Mutations in a nanobody directed at an Oxalobacteraceae host attachment protein

The surface considered here lay mostly in the C-terminal part of a host attachment protein from Oxalobacteraceae, where strands, helices and loops presented a mixture of hydrophobic and charged side chains. The binder was a nanobody (VHH). Every structure and outcome below reflected how a predictive model saw the interface, and none came from a laboratory measurement.

Target sequence, possibly one domain of the protein: MTTTWIVSADAGRARIFAESDPKQPYIEVEDMVSANARLRDADINTDRIGATAAGQSIHSTGGATPNKQYQPAQTPEQHDAEFFARDICNFLLKAWQEQRFQKLELVAEPKFLGVLRGQLDNQLKPLVDLELNKDYSHCNAHQLREQLQAQKTKF

Starting nanobody: QVQLVETGGGLVQPGGSLRLSCTASGYPFVYYRMNWVRQAPGKGLEWLSGILGLDGDPYYVDSVKGRFTISRDNAKNTLYLQMNSLQPDDTAVYFCARGPPKGIPSPDIYWGQGTQVTVSS

Computed backbone of the complex, before any changes:
Amino acid sequence: MTTTWIVSADAGRARIFAESDPKQPYIEVEDMVSANARLRDADINTDRIGATAAGQSIHSTGGATPNKQYQPAQTPEQHDAEFFARDICNFLLKAWQEQRFQKLELVAEPKFLGVLRGQLDNQLKPLVDLELNKDYSHCNAHQLREQLQAQKTKF
Amino acid sequence: QVQLVETGGGLVQPGGSLRLSCTASGYPFVYYRMNWVRQAPGKGLEWLSGILGLDGDPYYVDSVKGRFTISRDNAKNTLYLQMNSLQPDDTAVYFCARGPPKGIPSPDIYWGQGTQVTVSS
């Protein structure tokens, strides 16, 4: 029997589900949260006292400000998304090497789907059968199945 | 039902070019990965190229890199293979396929009937 893993993700969260028997509910096998989403939550619970006390001014003695022309193709948010996508893809590669699935379906927020594609190991690319540019990362197993069925029959 | 129909095959001289087309119906083509596969006379299936859904990142086996280009037109539900610098050992029946390329057992592999490409002087 072929086991399909369905990755449902955006830049902050990825939920991964398994389907082996199409008559059975999806089984959630992983729930990943971006390291930078956890870091931003820590920043929201700000330890302001420490930051205020360290408000010292450090004079740069270099004279010339380094002009790193960082009009790059990558913003900090893009870099964070690439880190998270890499973590997802590394998890998928390890799970595939352990023979936990044989097919992939990628369901992700449109921008993040492109980032996932860029991080996906070449060994995994042949396993991807379906890519759907929808953010269903908040759906549970039952809700996700309903959304996917609707999309697969809409053409 | 999934239907895949290949066209564009034919006879061509060595060094020549052909463009194969595969028209898909019966499923939401835009979301699915598609592949080109060939079978030379007396040989097994050879997986050549695939293209992911949506924007379509392509990939190729080494033997066709630089000579073949896979592309898709999601508005026309059509998959293409542009084949340049054809050589006699490219002679084969060419199939488009939806599903896992090779070595992956799946009941969800769908094939067209194929189109013959013959490269001969």

Residues were numbered sequentially along each chain, not by an antibody scheme, and belong to the nanobody unless identified as the target's. Each candidate was made from the best design so far and compared with it. The starting design had no reliably predicted position on the target.

The first candidate changed glycine 26 to valine in CDR1, and computed binding went down. Valine added a branched side chain and restricted the backbone, but neither design could be placed with confidence, so contacts offered no explanation. Glycine was kept.

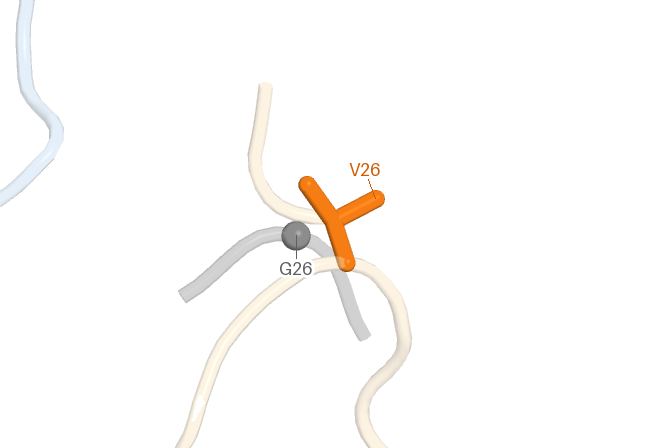
Glycine 26 to valine, with the old binder laid onto the new pose, the old residue gray and the new orange; target residues, blue in close-ups, were too distant to draw. Dashes in these pictures mark polar contacts in a single prediction; the text follows the consensus of the predictions, so the two can differ.

Changing proline 101 to isoleucine in CDR3 was predicted to be beneficial. The nanobody now took a defined position, with Ile101 resting against target Pro126 and sharing a main-chain hydrogen bond with it. Replacing proline frees the backbone and restores its amide hydrogen, which may have let the loop settle there. The mutation was carried forward.

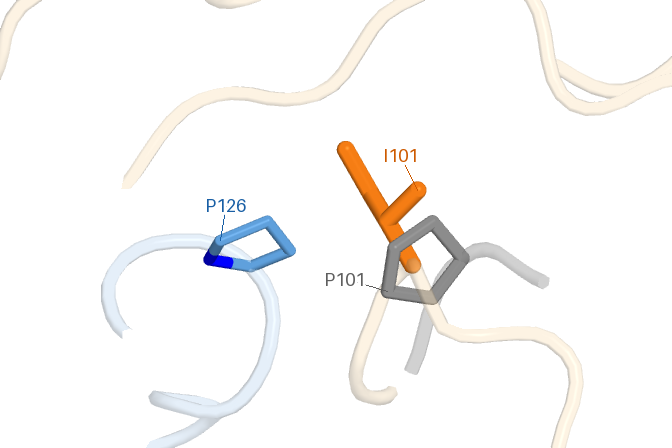
Proline 101 to isoleucine, with target Pro126.

With aspartate 57 to serine in CDR2, computed binding fell. Neither residue touched the target consistently. Elsewhere, Asp55 came against target Arg117, while Tyr31 lost its hydrogen bond and packing with target Gln151. The effect therefore seemed indirect, and aspartate stayed.

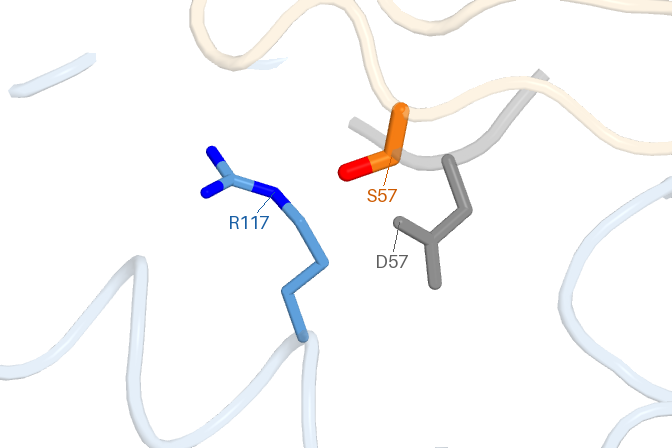
Aspartate 57 to serine, with target Arg117.

Tyrosine 32 to arginine, in CDR1, was predicted to be strongly deleterious. Tyr32 had lain against target Leu130, whereas the mutant could not be reliably placed. A flexible, charged side chain was probably a poor substitute for an aromatic ring on this hydrophobic residue.

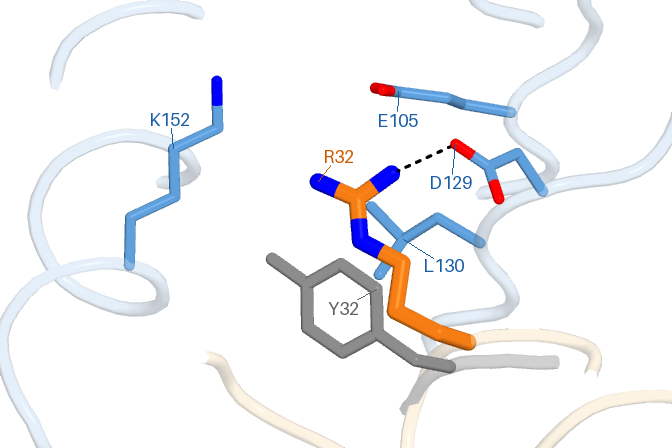
Tyrosine 32 to arginine, with target Glu105, Asp129, Leu130 and Lys152.

The next candidate combined tyrosine 31 to phenylalanine with tyrosine 32 to aspartate, and computed binding dropped sharply. Tyr31 had contacted target Leu130, Leu132 and Gln151, hydrogen bonding to that glutamine and, backbone to backbone, to target Glu131. No dependable arrangement remained. Putting a carboxylate where Tyr32 had covered target Leu130 was a plausible cause, but its effect could not be separated from the loss of the Tyr31 hydroxyl.

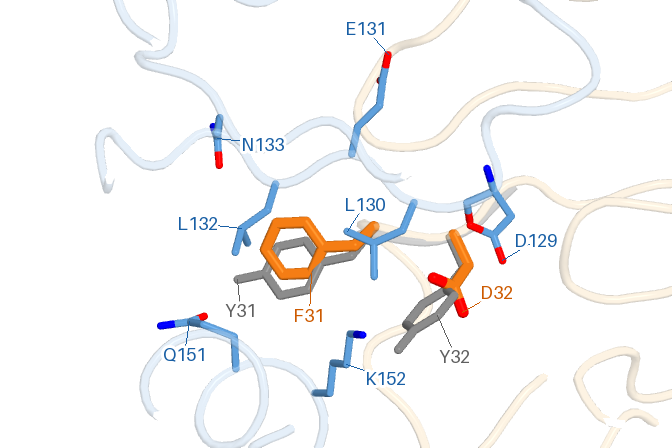
Tyrosine 31 to phenylalanine and tyrosine 32 to aspartate, laid onto the earlier pose, with target Asp129 to Asn133, Gln151 and Lys152.

Proline 105 to glutamine, in CDR3, was predicted to be neutral. The proline had only grazed target Thr2, and glutamine found no lasting partner, as might be expected at the rim of an interface. Asp55 gained packing with target Arg117, and Tyr31 lost its packing with target Gln151. The mutation was not adopted.

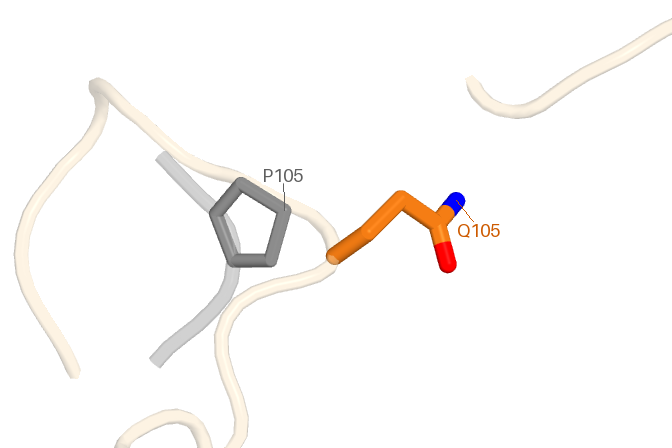
Proline 105 to glutamine, with no target residue near enough to draw.

Mutating glycine 26 to phenylalanine lowered computed binding. Gly26 had brushed the target's terminal Phe155, but the new ring made no persistent contact, and nearby Pro28 lost its hold on that same target residue. The added bulk may have shifted the start of CDR1 instead of pairing the two rings.

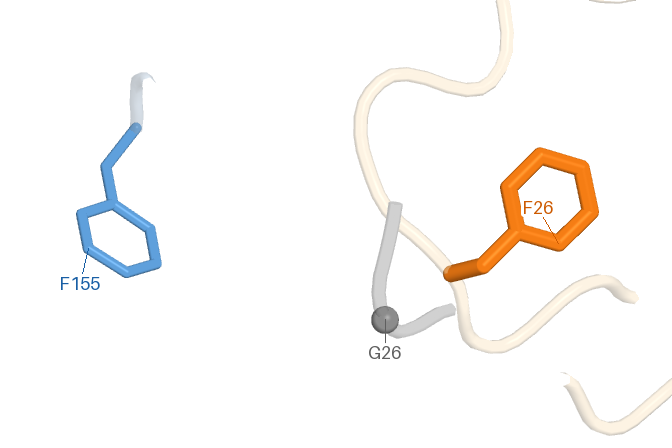
Glycine 26 to phenylalanine, with target Phe155.

When the mutation was arginine 33 to tyrosine, in CDR1, computed binding went down steeply. Arg33 had hydrogen bonded to the backbone of target Lys125 and Val128, and had met target Asp129 through packing and a main-chain hydrogen bond. With tyrosine, the nanobody's position became uncertain. A rigid ring with a single hydroxyl probably could not match arginine's reach and multiple hydrogen bond donors.

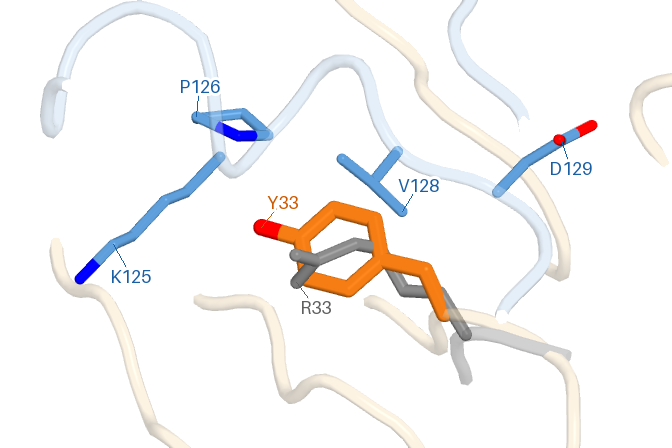
Arginine 33 to tyrosine, with target Lys125, Pro126, Val128 and Asp129.

Glycine 26 to leucine was predicted to be highly deleterious. A faint contact with target Phe155 gave way to a complex with no trustworthy geometry. That contact seemed too small to explain the loss. Since valine, phenylalanine and leucine had all fared worse, the loop may have needed glycine's small size or backbone freedom.

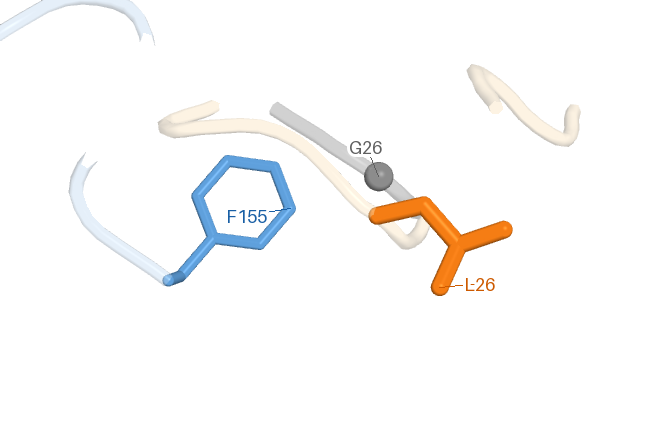
Glycine 26 to leucine, with target Phe155.

At the adjacent position, tyrosine 27 to isoleucine reduced computed binding. Tyr27 had only skimmed target Phe155, yet the mutant lacked a well-defined placement. The ring may have supported the shape of CDR1, although the target contacts did not establish this.

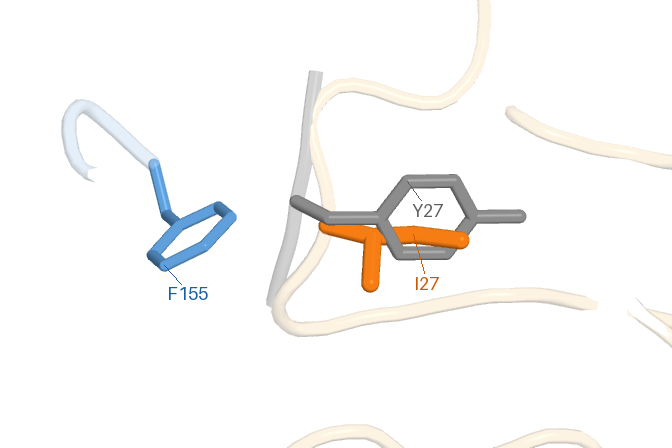
Tyrosine 27 to isoleucine, with target Phe155.

Tyrosine 32 to histidine and lysine 102 to arginine were together predicted to be strongly deleterious. Tyr32 had covered target Leu130, and Lys102 in CDR3 had lain along target Pro126 and Leu127; afterwards, no reliable complex emerged. Histidine is smaller and more polar than tyrosine, and every candidate lacking Tyr32 had fared much worse, but the bulkier tip of Arg102 could also have contributed.

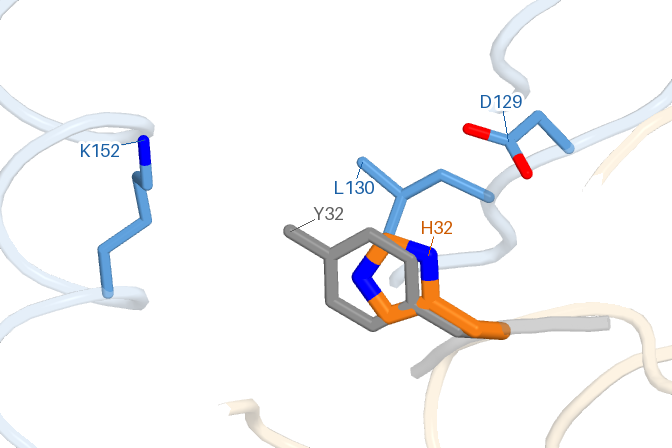
Tyrosine 32 to histidine, with target Asp129, Leu130 and Lys152.

Tyrosine 31 to leucine, made in a design still carrying only the Ile101 mutation, raised computed binding. Leucine preserved the main-chain hydrogen bond with target Glu131 and the packing against target Leu130 and Gln151, while giving up the hydrogen bond to that glutamine and the contact with target Leu132. A compact aliphatic side chain apparently suited this leucine-bearing strand better, despite the lost contacts. Leu31 was retained.

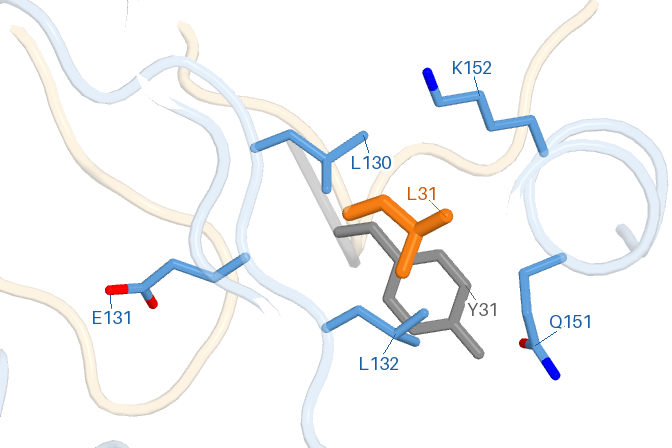
Tyrosine 31 to leucine, with target Leu130, Glu131, Leu132, Gln151 and Lys152.

In CDR3, proline 107 to aspartate was predicted to be beneficial. Neither residue had a stable contact with the target, and neighboring Asp108 lost its salt bridge to target Lys103. The contacts did not explain the gain, though a change in loop flexibility was possible. This candidate became the best design so far.

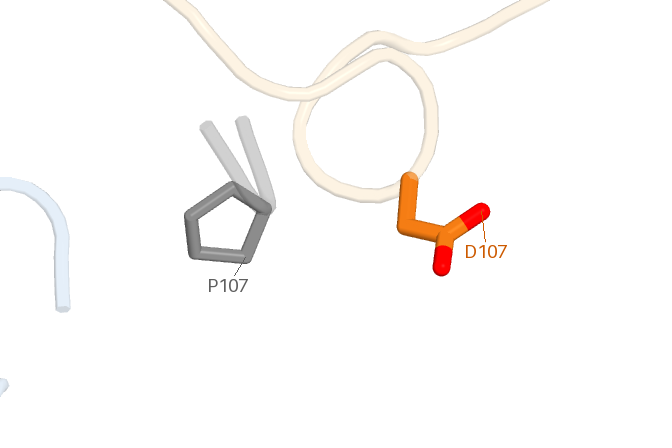
Proline 107 to aspartate, with the old binder laid onto the new pose and no target residue within drawing range.

Two CDR2 mutations followed, leucine 52 to threonine and aspartate 57 to serine, and computed binding went up. Leu52 had pressed against target Val128 and Glu131, whereas threonine scarcely reached the glutamate; position 57 again had no regular partner. Leu31 lost its packing with target Gln151, and Arg33 its hydrogen bonds to the backbone of target Lys125 and Val128. A smaller, polar residue may have sat more comfortably beside the glutamate. However, Ser57 had been tested alone only in an earlier background, so neither mutation could take the credit. Both were carried forward.

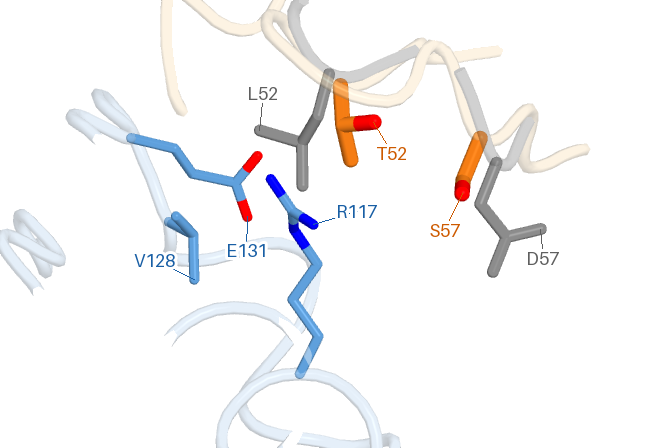
Leucine 52 to threonine and aspartate 57 to serine, with target Arg117, Val128 and Glu131.

Pairing leucine 31 to glycine with aspartate 55 to glutamate sent computed binding far down. Leu31 had covered target Leu130 and Leu132 and bonded to the backbone of target Glu131, whereas glycine only grazed target Asp129 and Leu130. In CDR2, Asp55 had formed a salt bridge with target Arg117. The longer glutamate lay instead along target Glu131, Leu132 and Asn133, hydrogen bonding to the backbone at both ends of that stretch. Arg33 regained its bonds to target Lys125 and Val128, but Pro28 parted from target Phe155 and Leu54 from target Asn133. The new contacts apparently could not replace the hydrophobic packing and salt bridge, although neither mutation was tested alone.

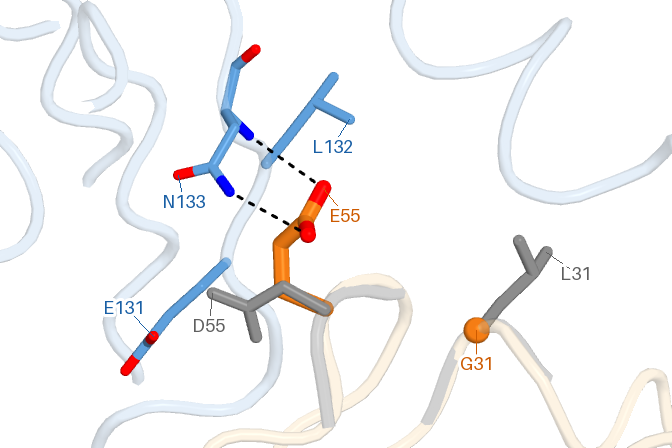
Leucine 31 to glycine and aspartate 55 to glutamate, with the old binder laid onto the new pose, beside target Glu131, Leu132 and Asn133.

Glycine 53 to glutamate, in CDR2, was predicted to be severely deleterious. Gly53 had sat just within reach of target Glu131, and the mutant could no longer be positioned with confidence. Crowding and repulsion between the two carboxylates were both plausible causes.

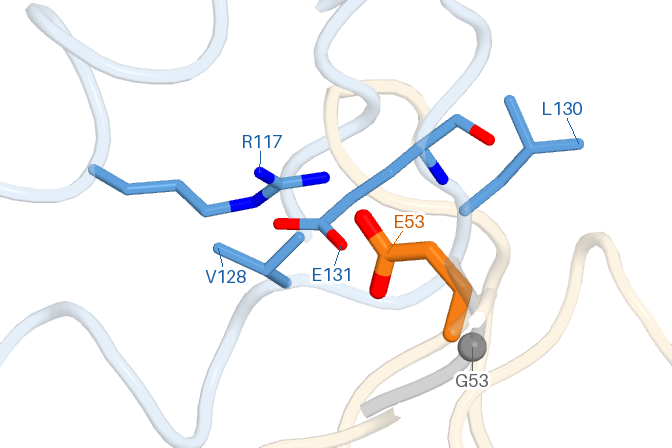
Glycine 53 to glutamate, laid onto the earlier pose, with target Arg117, Val128, Leu130 and Glu131.

The best design overall carried tyrosine 31 to leucine, leucine 52 to threonine, aspartate 57 to serine, proline 101 to isoleucine and proline 107 to aspartate. Its computed binding was far above that of the start, and its interface was confidently predicted.

Final nanobody: QVQLVETGGGLVQPGGSLRLSCTASGYPFVLYRMNWVRQAPGKGLEWLSGITGLDGSPYYVDSVKGRFTISRDNAKNTLYLQMNSLQPDDTAVYFCARGPIKGIPSDDIYWGQGTQVTVSS

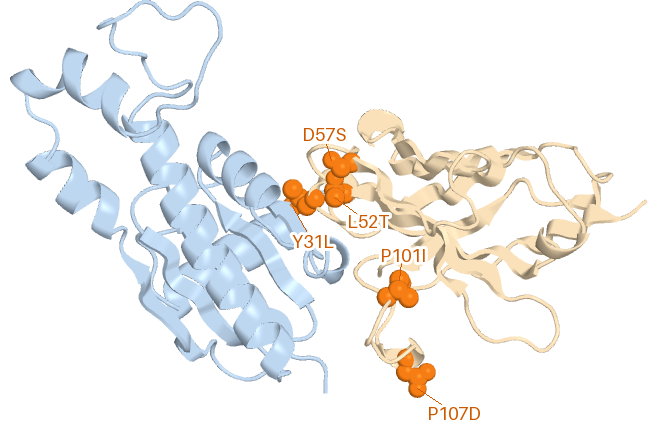
The whole final complex, with the target pale blue, the nanobody pale orange and side chains differing from the start as orange spheres.

The predictions favored a binder that laid CDR1 along target Asp129 to Leu132, with main-chain hydrogen bonds from positions 31 and 33. They preferred leucine at 31 and tyrosine at 32 over the target's leucines, and arginine at 33, which finally rested against target Pro126. Around this core, Pro28 met target Lys152 and Phe155, Leu54 covered target Glu131 to Asn133, Tyr59 met target Lys125, and the short, acidic Asp55 paired with target Arg117 despite the nearby charge of target Glu131. In CDR3, Pro100 and Ile104 packed around target Lys103, and Asp108 hydrogen bonded to target Thr2. Ile101, Asp107 and the Thr52 and Ser57 pair were also favored, although none was among the main final contacts. The predictions argued against larger hydrophobic residues in place of Gly26, isoleucine at 27, charged or smaller polar replacements for Tyr32, tyrosine at 33, glutamate at 53, and glycine at 31 combined with glutamate at 55.